# Reading an antibody interface on UPF0145 protein SAMN04489866_10353

The surface we look at today has three parts: a greasy loop at the very start of the target chain, a helical face beside it that carries several acidic residues, and a short strand edge with one more acid. The target is UPF0145 protein SAMN04489866_10353, from Peptococcus, and the binder is an antibody Fv. Every structure and every binding outcome here is computed, not measured in a laboratory.

Target sequence: MLILTTPLPNGLDSDVAEVLGPVIGEAVVGMHLGKDITAGLRDIFGGRSASYEQELNAAYQDVIQEVEQRAEAMGADAVIGLDFSLTTMGTGSMLAVGACGTAVTLRKKEG

Starting design: VH: EVQLVESGGGLVQPGGSLRLSCAASGYTDKYDYMNWVRQAPGKGLEWMGWIYISNGTTIYADSVKGRFTFSLDTSKSTAYLQMNSLRAEDTAVYYCARFKFFLGLAYWGQGTLVTVSS VL: DIQMTQSPSSLSASVGDRVTITCKASQNIYRRLAWYQQKPGKAPKALIYSASTLQSGVPYRFSGSGSGTDFTLTISSLQPEDFATYYCQQLYSELYTFGQGTKVEIK

Predicted complex (target, then binder):
Amino acid sequence: MLILTTPLPNGLDSDVAEVLGPVIGEAVVGMHLGKDITAGLRDIFGGRSASYEQELNAAYQDVIQEVEQRAEAMGADAVIGLDFSLTTMGTGSMLAVGACGTAVTLRKKEG
Amino acid sequence: EVQLVESGGGLVQPGGSLRLSCAASGYTDKYDYMNWVRQAPGKGLEWMGWIYISNGTTIYADSVKGRFTFSLDTSKSTAYLQMNSLRAEDTAVYYCARFKFFLGLAYWGQGTLVTVSS
Amino acid sequence: DIQMTQSPSSLSASVGDRVTITCKASQNIYRRLAWYQQKPGKAPKALIYSASTLQSGVPYRFSGSGSGTDFTLTISSLQPEDFATYYCQQLYSELYTFGQGTKVEIK
């Protein structure tokens, strides 16, 4: 399934046939970042804490896979306009990854 | 840790063809995109398009559409840029680049120089 | 196409200076903007994504702000390794256009 963070690109050989509705995915990462969640995220992205980076990356993949599975159940060919959010939860010991997009069907352009 | 290595750049005459390679190692994701970006000498960055790793769907910038083709060999973790009907204005360093979390191009190759000259 | 316009095209600054670079989109791109640093002969390096989120390994002296059409990259205290060209890029539309670049030179 095509997963896009943009509107459907005009350069594809397909158009939106039908808009099926919103699809949502969510995952929670049990990260304890102590006093500074921003510093923890930098450590993950800097490769200094490979385990935290792997957990965050896995959470993004889980969320996208959930979105894809829900869109497939609706009969979609693609998800467009997918948008991610990161939110601290609890006392700053958890991070929530969310995504919302629009499930659509596609039809091939005449040409 | 994603690493990207471009190869295949060189000197080519106008009207010629050249195929660039981008070998990827490390992390691979089916929802990811391989982007191609070029930079003419002394100029800014120009985004050329992407190829979707999962199914090979492509988007091209208008400046290269019709002359350039992206492709994949997933068994070798390698993306290709086929350039045809080359012009002097195609002289540039060519980069491949990948997203981190779909939010920005975090992984870049070192670039490969293509010179189109008589 | 979404056009990205950077200002200034170049600037001269001293170590320790506060440097501000702006990027303007021709239409609303929400927060779908990234910043890159490029040194001569090197590939670009990602600094910021989603307008304000620092990429891994990027020092805290770098910050990004803005949404909609107007965006800013700030270096709070310029260091010798920060002399480079900086690019913004919109990631909202299918043609992920770059700004023209801003060269930061040593005074």
């Amino acid at each position: 399934m095509l997963i896009l963070t943009t509107p459907l690109p005009n350069g594809l050989d397909s158009d939106v046939a039908e808009v099926l509705g919103p699809v949502i995915g969510e995952a929670v990462v049990g990260m304890h970042l102590g006093k500074d969640i921003t510093a923890g995220l930098r450590d993950i992205f800097g490769g200094r804490s490979a385990s935290y980076e792997q957990e965050l990356n896995a959470a993004y993949q889980d969320v996208i896979q959930e979105v894809e599975q829900r869109a497939e159940a609706m009969g979609a060919d693609a998800v467009i306009g997918l948008d991610f959010s990161l939110t601290t939860m609890g006392t700053g010991s958890m991070l929530a990854v969310g995504a919302c997009g629009t499930a659509v069907t596609l039809r091939k352009k005449e040409g | 840790e994603v690493q990207l290595v471009e190869s295949g750049g060189g000197l080519v005459q106008p009207g010629g063809s050249l195929r660039l390679s981008c070998a990827a190692s490390g992390y691979t994701d089916k929802y990811d995109y391989m982007n191609w970006v070029r930079q003419a000498p002394g100029k800014g960055l120009e985004w050329m398009g992407w190829i979707y790793i999962s199914n090979g769907t492509t988007i091209y910038a208008d400046s290269v559409k019709g002359r350039f083709t992206f492709s994949l060999d997933t068994s070798k973790s390698t993306a290709y840029l086929q350039m045809n009907s080359l012009r002097a204005e195609d002289t540039a360093v060519y980069y491949c680049a990948r997203f981190k979390f779909f939010l920005g191009l975090a992984y870049w190759g070192q670039g490969t120089l293509v010179t189109v000259s008589s | 196409d979404i056009q990205m316009t950077q200002s200034p095209s170049s600037l001269s600054a001293s170590v320790g200076d506060r440097v501000t670079i702006t990027c303007k989109a021709s239409q609303n791109i929400y927060r779908r903007l990234a910043w890159y640093q490029q040194k001569p002969g090197k590939a670009p390096k990602a600094l910021i994504y989603s307008a304000s989120t620092l990429q891994s390994g990027v020092p805290y002296r770098f910050s990004g702000s803005g949404s909609g059409t107007d965006f800013t990259l700030t270096i709070s205290s310029l260091q010798p390794e920060d002399f480079a060209t900086y690019y913004c890029q919109q990631l909202y539309s299918e043609l992920y256009t770059f700004g023209q670049g801003t060269k930061v030179e040593i005074k």

Residues are numbered sequentially along each chain shown. H: marks the binder's heavy chain and L: its light chain; residues without a prefix belong to the target.

In the starting model, the heavy chain covers most of the loop from Met1 to Leu12. H:Tyr33 and H:Trp50 pack on Leu4, H:Tyr52 on Leu2, and H:Ile59 on Pro9, Gly11 and Leu12. On the helices, H:Lys30 forms a salt bridge with Glu68 and H:Lys100 one with Glu53, while H:Phe101 lies against Asn57 and Tyr60. The light chain reaches Asp83 through L:Arg32 and Thr6 through L:Tyr96. This design is our first current lead.

## H:Tyr33 to arginine, L:Leu91 to phenylalanine

The first mutant puts arginine in place of H:Tyr33 in CDR-H1 and phenylalanine in place of L:Leu91 in CDR-L3. It is predicted to diminish binding severely, so the current lead stays. In the lead, H:Tyr33 packs on the target's Leu4 and hydrogen-bonds to the backbone of Ile3, whereas L:Leu91 only grazes Thr6. The mutant gives no trustworthy bound model. Perhaps a charged arginine sits poorly against greasy Leu4, but the two replacements are not separated.

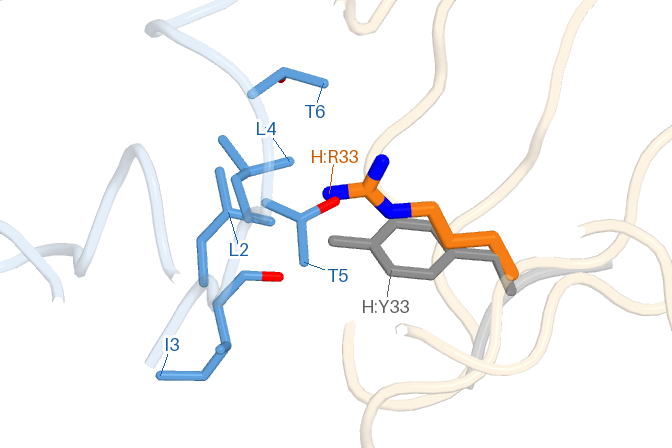
Arginine in place of H:Tyr33, laid onto the earlier design's pose, with the old side chain gray, the new one orange and target residues Leu2, Ile3, Leu4, Thr5 and Thr6 blue. Throughout, dashed lines are the polar contacts of just the one model drawn; the text counts only contacts that most of the models share.

## H:Tyr31 to threonine, L:Ser56 to lysine

Next come threonine in place of H:Tyr31 in CDR-H1 and lysine in place of L:Ser56 in CDR-L2. The pair is predicted to be strongly deleterious, and the lead is unchanged. H:Tyr31 is a busy residue: it packs on Ile3, Ile64, Gln65 and Glu68 of the target and hydrogen-bonds to Glu68. L:Ser56 has no lasting contact. Threonine is too small to replace that aromatic surface, which may explain the loss, though the lysine could share the blame.

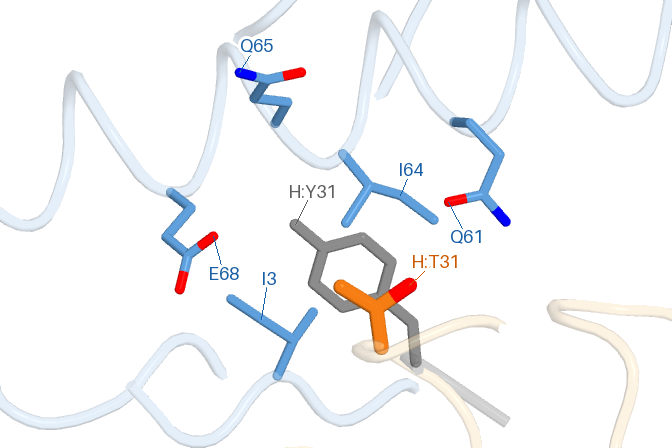
Threonine in place of H:Tyr31, with target residues Ile3, Gln61, Ile64, Gln65 and Glu68.

## H:Phe101 to glutamate, L:Tyr92 to arginine, L:Glu94 to glutamine

This mutant has glutamate in place of H:Phe101 in CDR-H3, and, in CDR-L3, arginine in place of L:Tyr92 and glutamine in place of L:Glu94. Binding is predicted to drop sharply, and we keep the same lead. H:Phe101 normally packs on the target's Asn57 and Tyr60. L:Tyr92 lightly meets Thr6 and Pro7, and L:Glu94 packs on Pro9 and Asn10 with hydrogen bonds to the backbone of Asn10 and Gly11. Swapping an aromatic ring for a charge at H:101 is a plausible cause, but three changes arrive together.

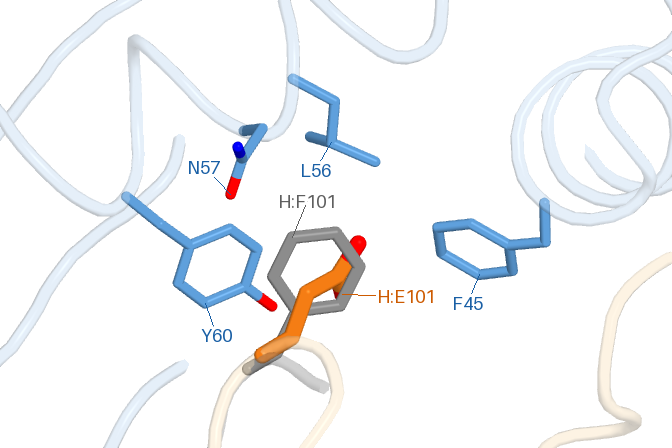
Glutamate in place of H:Phe101, laid onto the earlier design's pose, with target residues Phe45, Leu56, Asn57 and Tyr60.

## L:Leu91 to isoleucine, L:Tyr96 to glycine

Here isoleucine stands in place of L:Leu91 and glycine in place of L:Tyr96, both in CDR-L3. The prediction is strongly deleterious, so nothing is carried forward. L:Leu91 touches Thr6 only lightly, and isoleucine is a close relative in size and greasiness. L:Tyr96 packs on Thr6, and glycine has no side chain to do so. That makes the glycine the likelier culprit, without proving it.

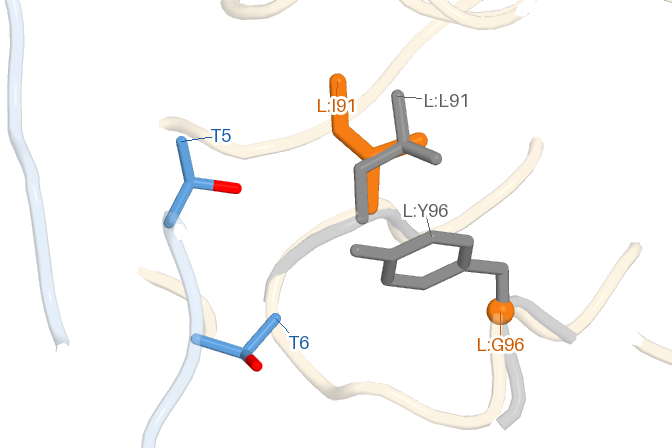
Isoleucine in place of L:Leu91 and glycine in place of L:Tyr96, laid onto the earlier design's pose, with target residues Thr5 and Thr6.

## H:Tyr27 to histidine, L:Glu94 to tyrosine

Now histidine takes the place of H:Tyr27 in CDR-H1, and tyrosine that of L:Glu94 in CDR-L3. Together they are predicted to be neutral, and the lead remains. H:Tyr27 gives up its hydrogen bond to the target's Gln61, and histidine only brushes Asn57. Tyrosine at L:94 keeps the packing on Pro9 but loses the backbone hydrogen bonds. The whole pose shifts: H:Lys100 leaves Glu53, and H:Phe101 moves from Asn57 and Tyr60 to Ile3 and Thr5, while H:Thr57 gains Leu2. The gains may offset the losses.

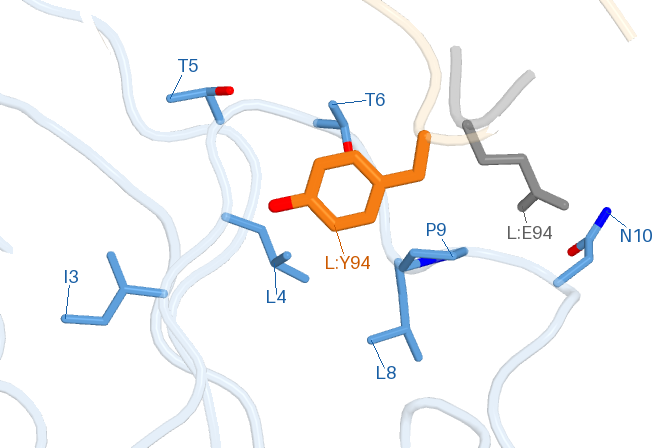
Tyrosine in place of L:Glu94, with target residues Ile3, Leu4, Thr5, Thr6, Leu8, Pro9 and Asn10.

## H:Tyr33 to aspartate, H:Lys100 to threonine

We return to H:Tyr33, now with aspartate in its place, alongside threonine in place of H:Lys100 in CDR-H3. The mutant is predicted to be severely deleterious, and the lead holds. Aspartate puts a charge where an aromatic ring packs on Leu4, a poor match for a greasy partner. Threonine removes the positive charge that pairs with the target's Glu53. Either could matter, and no confident bound model exists to tell us more.

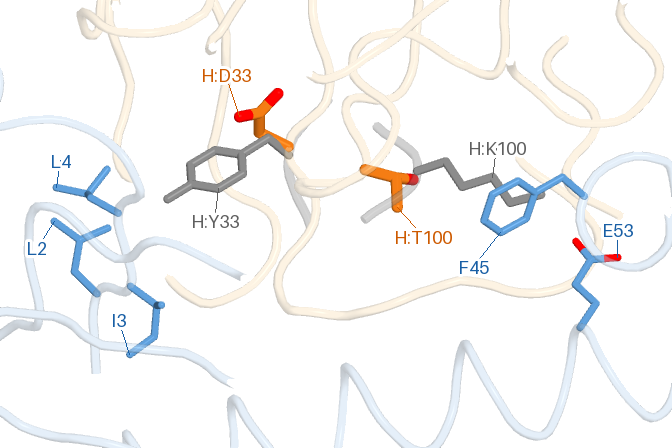
Aspartate in place of H:Tyr33 and threonine in place of H:Lys100, laid onto the earlier design's pose, with target residues Leu2, Ile3, Leu4, Phe45 and Glu53.

## H:Asp29 to tyrosine, H:Leu103 to asparagine

This one has tyrosine in place of H:Asp29 in CDR-H1 and asparagine in place of H:Leu103 in CDR-H3. It is predicted to boost binding, and it becomes the current lead. H:Asp29 makes a hydrogen bond to the target's Gln61; the tyrosine instead packs on Gln61 and Ile64. Position H:103 grazes Tyr60 before and after. L:Ser56 also gains a hydrogen bond to Glu53. The larger aromatic surface at H:29 is a reasonable explanation, though the asparagine is not tested alone.

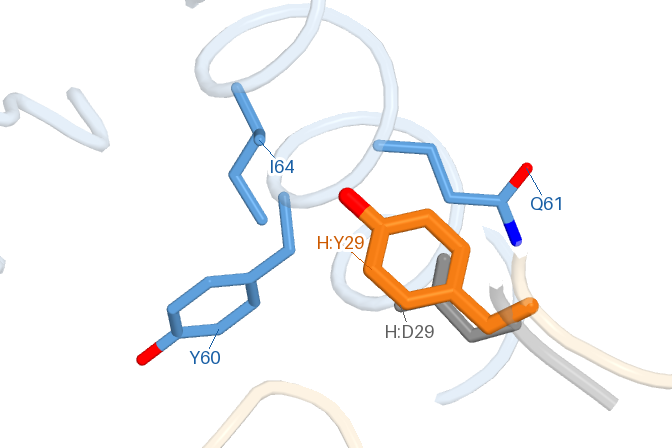
Tyrosine in place of H:Asp29, with target residues Tyr60, Gln61 and Ile64.

## H:Tyr33 to glutamine, L:Arg32 to lysine, L:Thr53 to asparagine

On that lead, glutamine goes in place of H:Tyr33, lysine in place of L:Arg32 in CDR-L1, and asparagine in place of L:Thr53 in CDR-L2. The trio is predicted to be beneficial and becomes the new lead. Glutamine only skims Leu4, but H:Tyr52 now packs there, giving up its hydrogen bond to the backbone of Met1. Lysine keeps the salt bridge with the target's Asp83 while dropping arginine's other contacts with Thr5 and Leu82. L:Thr53 had just a faint touch on Phe45, and asparagine has none. The contacts do not plainly account for the gain; what they show is that the charge pair with Asp83 survives.

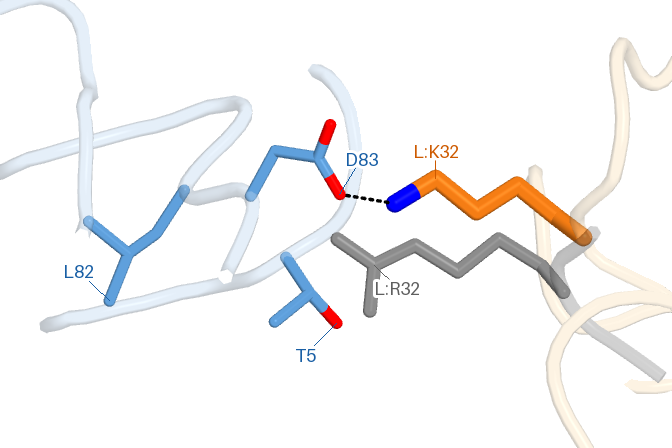
Lysine in place of L:Arg32, with target residues Thr5, Leu82 and Asp83.

## L:Leu95 to proline

A single replacement: proline in place of L:Leu95 in CDR-L3. It is predicted to be beneficial, and it is carried forward as the current lead. Neither residue touches the target steadily. The change appears next door, where L:Glu94 trades its hydrogen bond to the backbone of Asn10 for one to Thr6, and also packs on Thr6. Proline is rigid, so it may steady the loop in a useful shape.

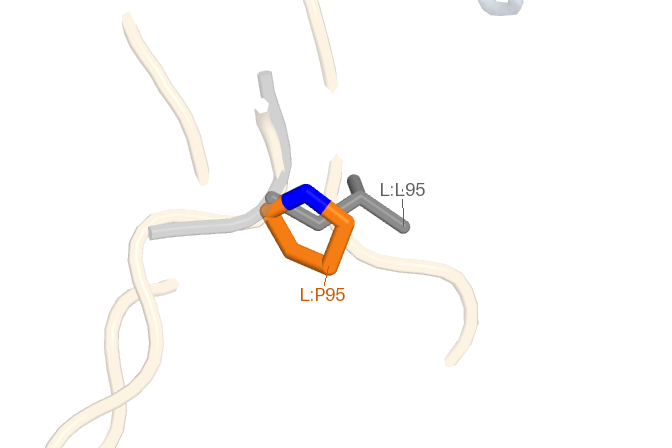
Proline in place of L:Leu95, with no target residue close enough to be drawn.

## H:Ser54 to glycine, H:Lys100 to isoleucine

Glycine now stands in place of H:Ser54 in CDR-H2, and isoleucine in place of H:Lys100. The mutant is predicted to be neutral, so the lead is kept. Isoleucine cannot form the salt bridge with Glu53, and H:Phe101 loses its packing on Asn57, Tyr60 and Gln61. In return, H:Tyr52 hydrogen-bonds to the backbone of Met1, H:Phe102 packs on Tyr60, and H:Asn103 hydrogen-bonds to Asn57. These new contacts may make up for the lost charge pair.

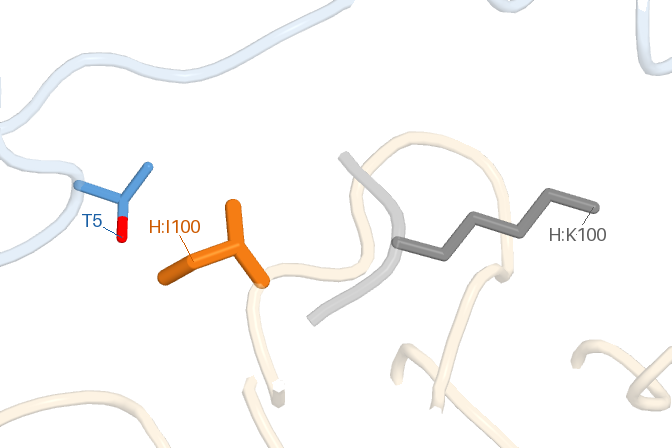
Isoleucine in place of H:Lys100, with the old binder laid onto the new pose and target residue Thr5.

## H:Tyr27 to phenylalanine, H:Phe99 to leucine, H:Lys100 to isoleucine

This mutant combines phenylalanine in place of H:Tyr27 with leucine in place of H:Phe99 and isoleucine in place of H:Lys100. It is predicted to diminish binding, and the lead stands. Again the salt bridge with Glu53 goes, and H:Phe101 loses its packing on Gln61. Neither H:27 nor H:99 holds a steady target contact before or after. The missing charge pair may contribute, but the contacts leave the result only partly explained.

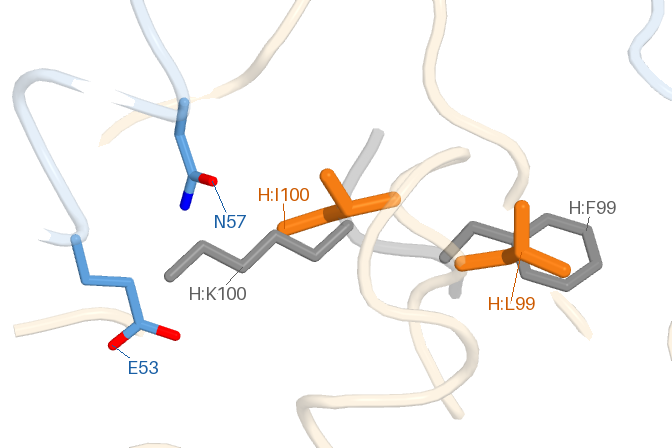
Isoleucine in place of H:Lys100 and leucine in place of H:Phe99, with target residues Glu53 and Asn57.

## L:Lys32 to alanine

One change only: alanine in place of L:Lys32. It is predicted to be severely deleterious, and the lead keeps its lysine. That lysine forms the salt bridge with the target's Asp83; alanine has neither the charge nor the reach, and the confident bound model disappears. Since nothing else changes, the predicted loss belongs to this position, most likely through the missing positive charge.

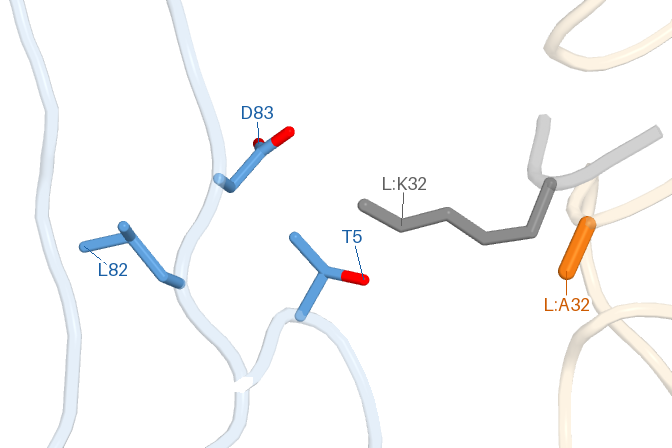
Alanine in place of L:Lys32, with target residues Thr5, Leu82 and Asp83.

## H:Tyr27 to phenylalanine, H:Ser54 to glycine, H:Lys100 to isoleucine

Phenylalanine in place of H:Tyr27 joins glycine in place of H:Ser54 and isoleucine in place of H:Lys100. The prediction is neutral, and the lead does not change. Isoleucine only brushes Glu53, and H:Phe101 again leaves Gln61, but H:Tyr52 regains a hydrogen bond to the backbone of Met1. Compared with the earlier trio, glycine at H:54 replaces leucine at H:99, so one of those two probably accounts for the different outcomes.

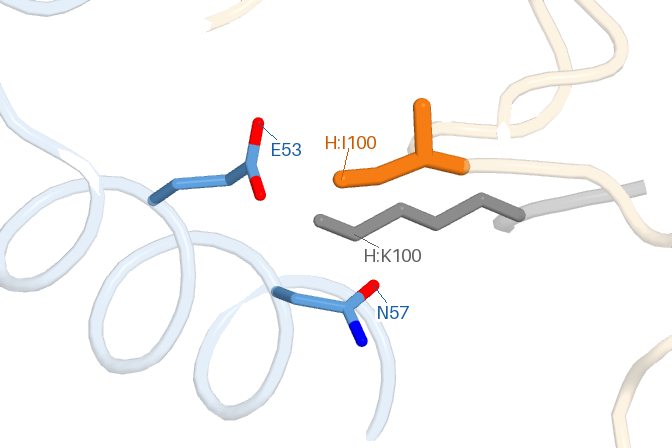
Isoleucine in place of H:Lys100, with target residues Glu53 and Asn57.

## H:Lys30 to tyrosine, H:Lys100 to arginine, L:Tyr92 to arginine

Here we have tyrosine in place of H:Lys30 in CDR-H1, arginine in place of H:Lys100, and arginine in place of L:Tyr92. Binding is predicted to fall steeply, and the lead is retained. H:Lys30 pairs with the target's Glu68, and tyrosine lacks the charge to do that. Arginine at H:100 at least keeps a positive charge for Glu53. L:Tyr92 lightly touches Thr5, Thr6 and Pro7. The lost charge at H:30 is one candidate cause, the arginine at L:92 another.

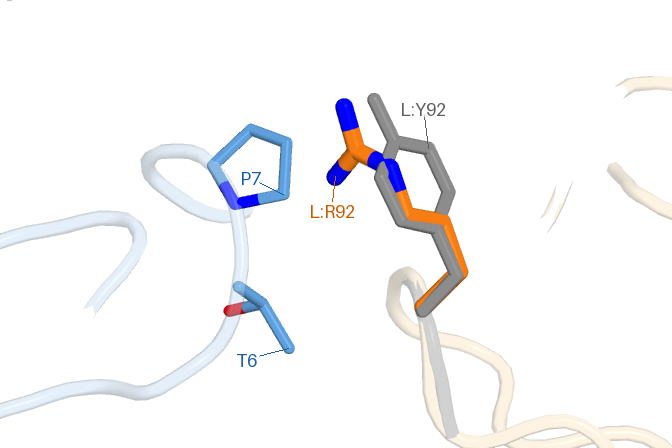
Arginine in place of L:Tyr92, laid onto the earlier design's pose, with target residues Thr6 and Pro7.

## H:Thr57 to tyrosine, L:Tyr92 to valine, L:Tyr96 to serine

Tyrosine in place of H:Thr57 in CDR-H2 comes with valine in place of L:Tyr92 and serine in place of L:Tyr96. The set is predicted to be deleterious, so the lead stays put. The tyrosine does pack on Leu2 and Leu12, where threonine only grazed them, and H:Phe101, H:Phe102 and L:Tyr60 pick up packing on Ile64, Ile3 and Arg42. Serine, however, loses the packing on Thr6. The smaller CDR-L3 side chains may cost more than the new contacts return.

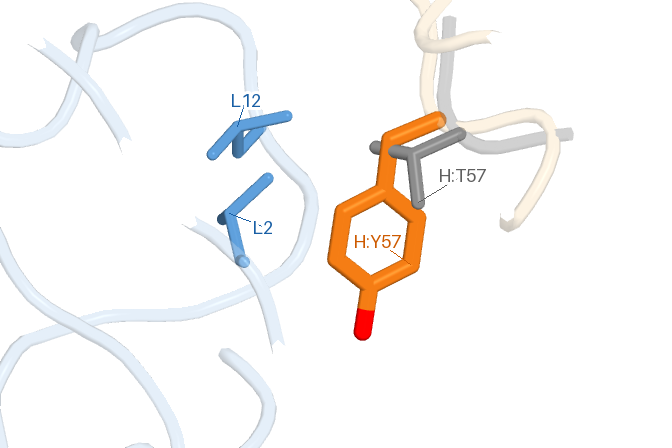
Tyrosine in place of H:Thr57, with target residues Leu2 and Leu12.

## H:Phe102 to leucine, L:Ser93 to alanine

Leucine now replaces H:Phe102 in CDR-H3, and alanine replaces L:Ser93 in CDR-L3. The pair is predicted to diminish binding, and the lead is untouched. H:Phe102 packs on the target's Thr5 and Phe84; leucine packs on Tyr60 instead. At L:93 a light touch on Thr6 merely extends to Pro7. Losing the aromatic ring beside Phe84 is the likelier reason.

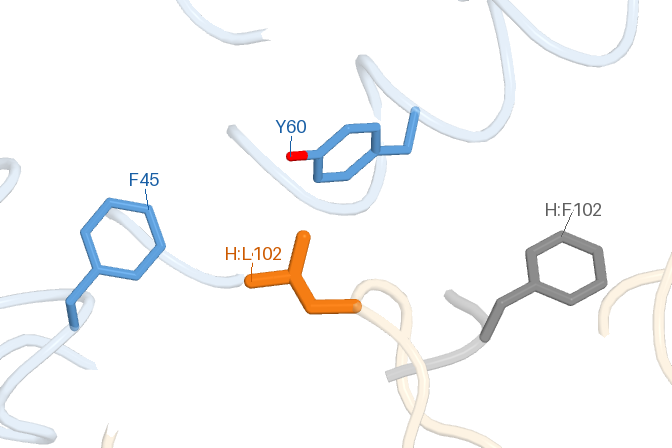
Leucine in place of H:Phe102, with the old binder laid onto the new pose and target residues Phe45 and Tyr60.

## H:Tyr27 to phenylalanine

Phenylalanine in place of H:Tyr27 is now tried alone. It is predicted to be neutral, and the lead is kept. The two residues differ by one hydroxyl group, and neither holds a steady target contact in this pose. The model also loses the hydrogen bond from H:Tyr31 to Glu68, apparently at little predicted cost.

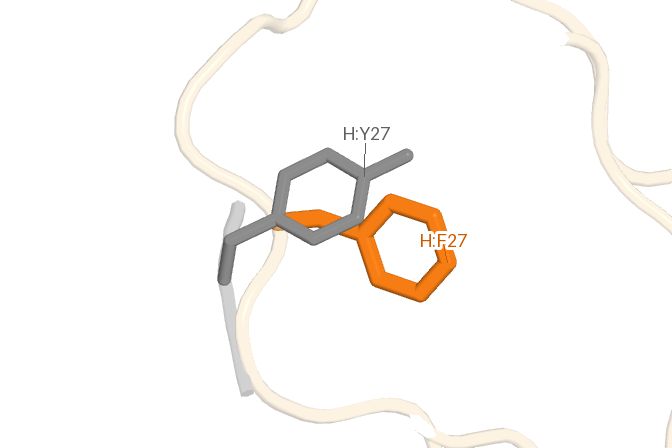
Phenylalanine in place of H:Tyr27, with no target residue close enough to be drawn.

## The final design

The overall best is the mutant that added proline at L:95. It also carries H:Tyr29, H:Gln33, H:Asn103, L:Lys32 and L:Asn53, and its predicted improvement over the start is large, with moderate confidence in the modelled interface.

Final design: VH: EVQLVESGGGLVQPGGSLRLSCAASGYTYKYDQMNWVRQAPGKGLEWMGWIYISNGTTIYADSVKGRFTFSLDTSKSTAYLQMNSLRAEDTAVYYCARFKFFNGLAYWGQGTLVTVSS VL: DIQMTQSPSSLSASVGDRVTITCKASQNIYRKLAWYQQKPGKAPKALIYSASNLQSGVPYRFSGSGSGTDFTLTISSLQPEDFATYYCQQLYSEPYTFGQGTKVEIK

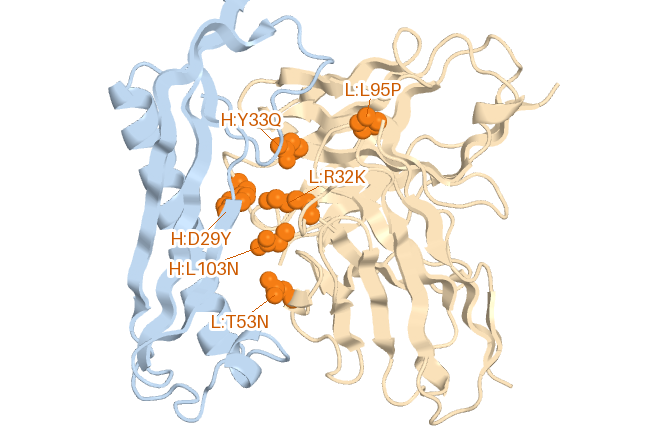
The whole final complex, target pale blue and binder pale orange, with the side chains that differ from the start as orange spheres.

## What this target wants from a binder

The predictions favor a positive charge at L:32, facing Asp83. This is the clearest lesson: lysine serves there in the lead, and alanine alone is predicted to ruin binding. A positive charge at H:30 suits Glu68, although its loss is tested only in company. The charge at H:100 looks less essential, since isoleucine is predicted to be neutral in two combinations and harmful in a third.

Aromatic side chains appear to suit the helical face and the neighboring loop. Tyrosine at H:29 and H:31, and phenylalanine at H:101 and H:102, all pack there, and mutants that shrink or charge the last three fare worse, always alongside other changes. H:Trp50, H:Tyr52 and H:Ile59 cover the greasy loop in the final model, but they are never replaced, so their importance is inferred from contacts alone.

On the light chain, tyrosine at L:96 seems worth keeping against Thr6: both smaller replacements occur in losing mutants. Proline at L:95 is favored on its own evidence, despite touching nothing.

As for what to avoid, the predictions advise against a charge at H:33, where arginine and aspartate appear in failing mutants and glutamine in a successful one, and against arginine at L:92, which fails in both its combinations. H:27 is forgiving, at least toward phenylalanine. Where replacements travel together, treat the lesson as a lead to test singly.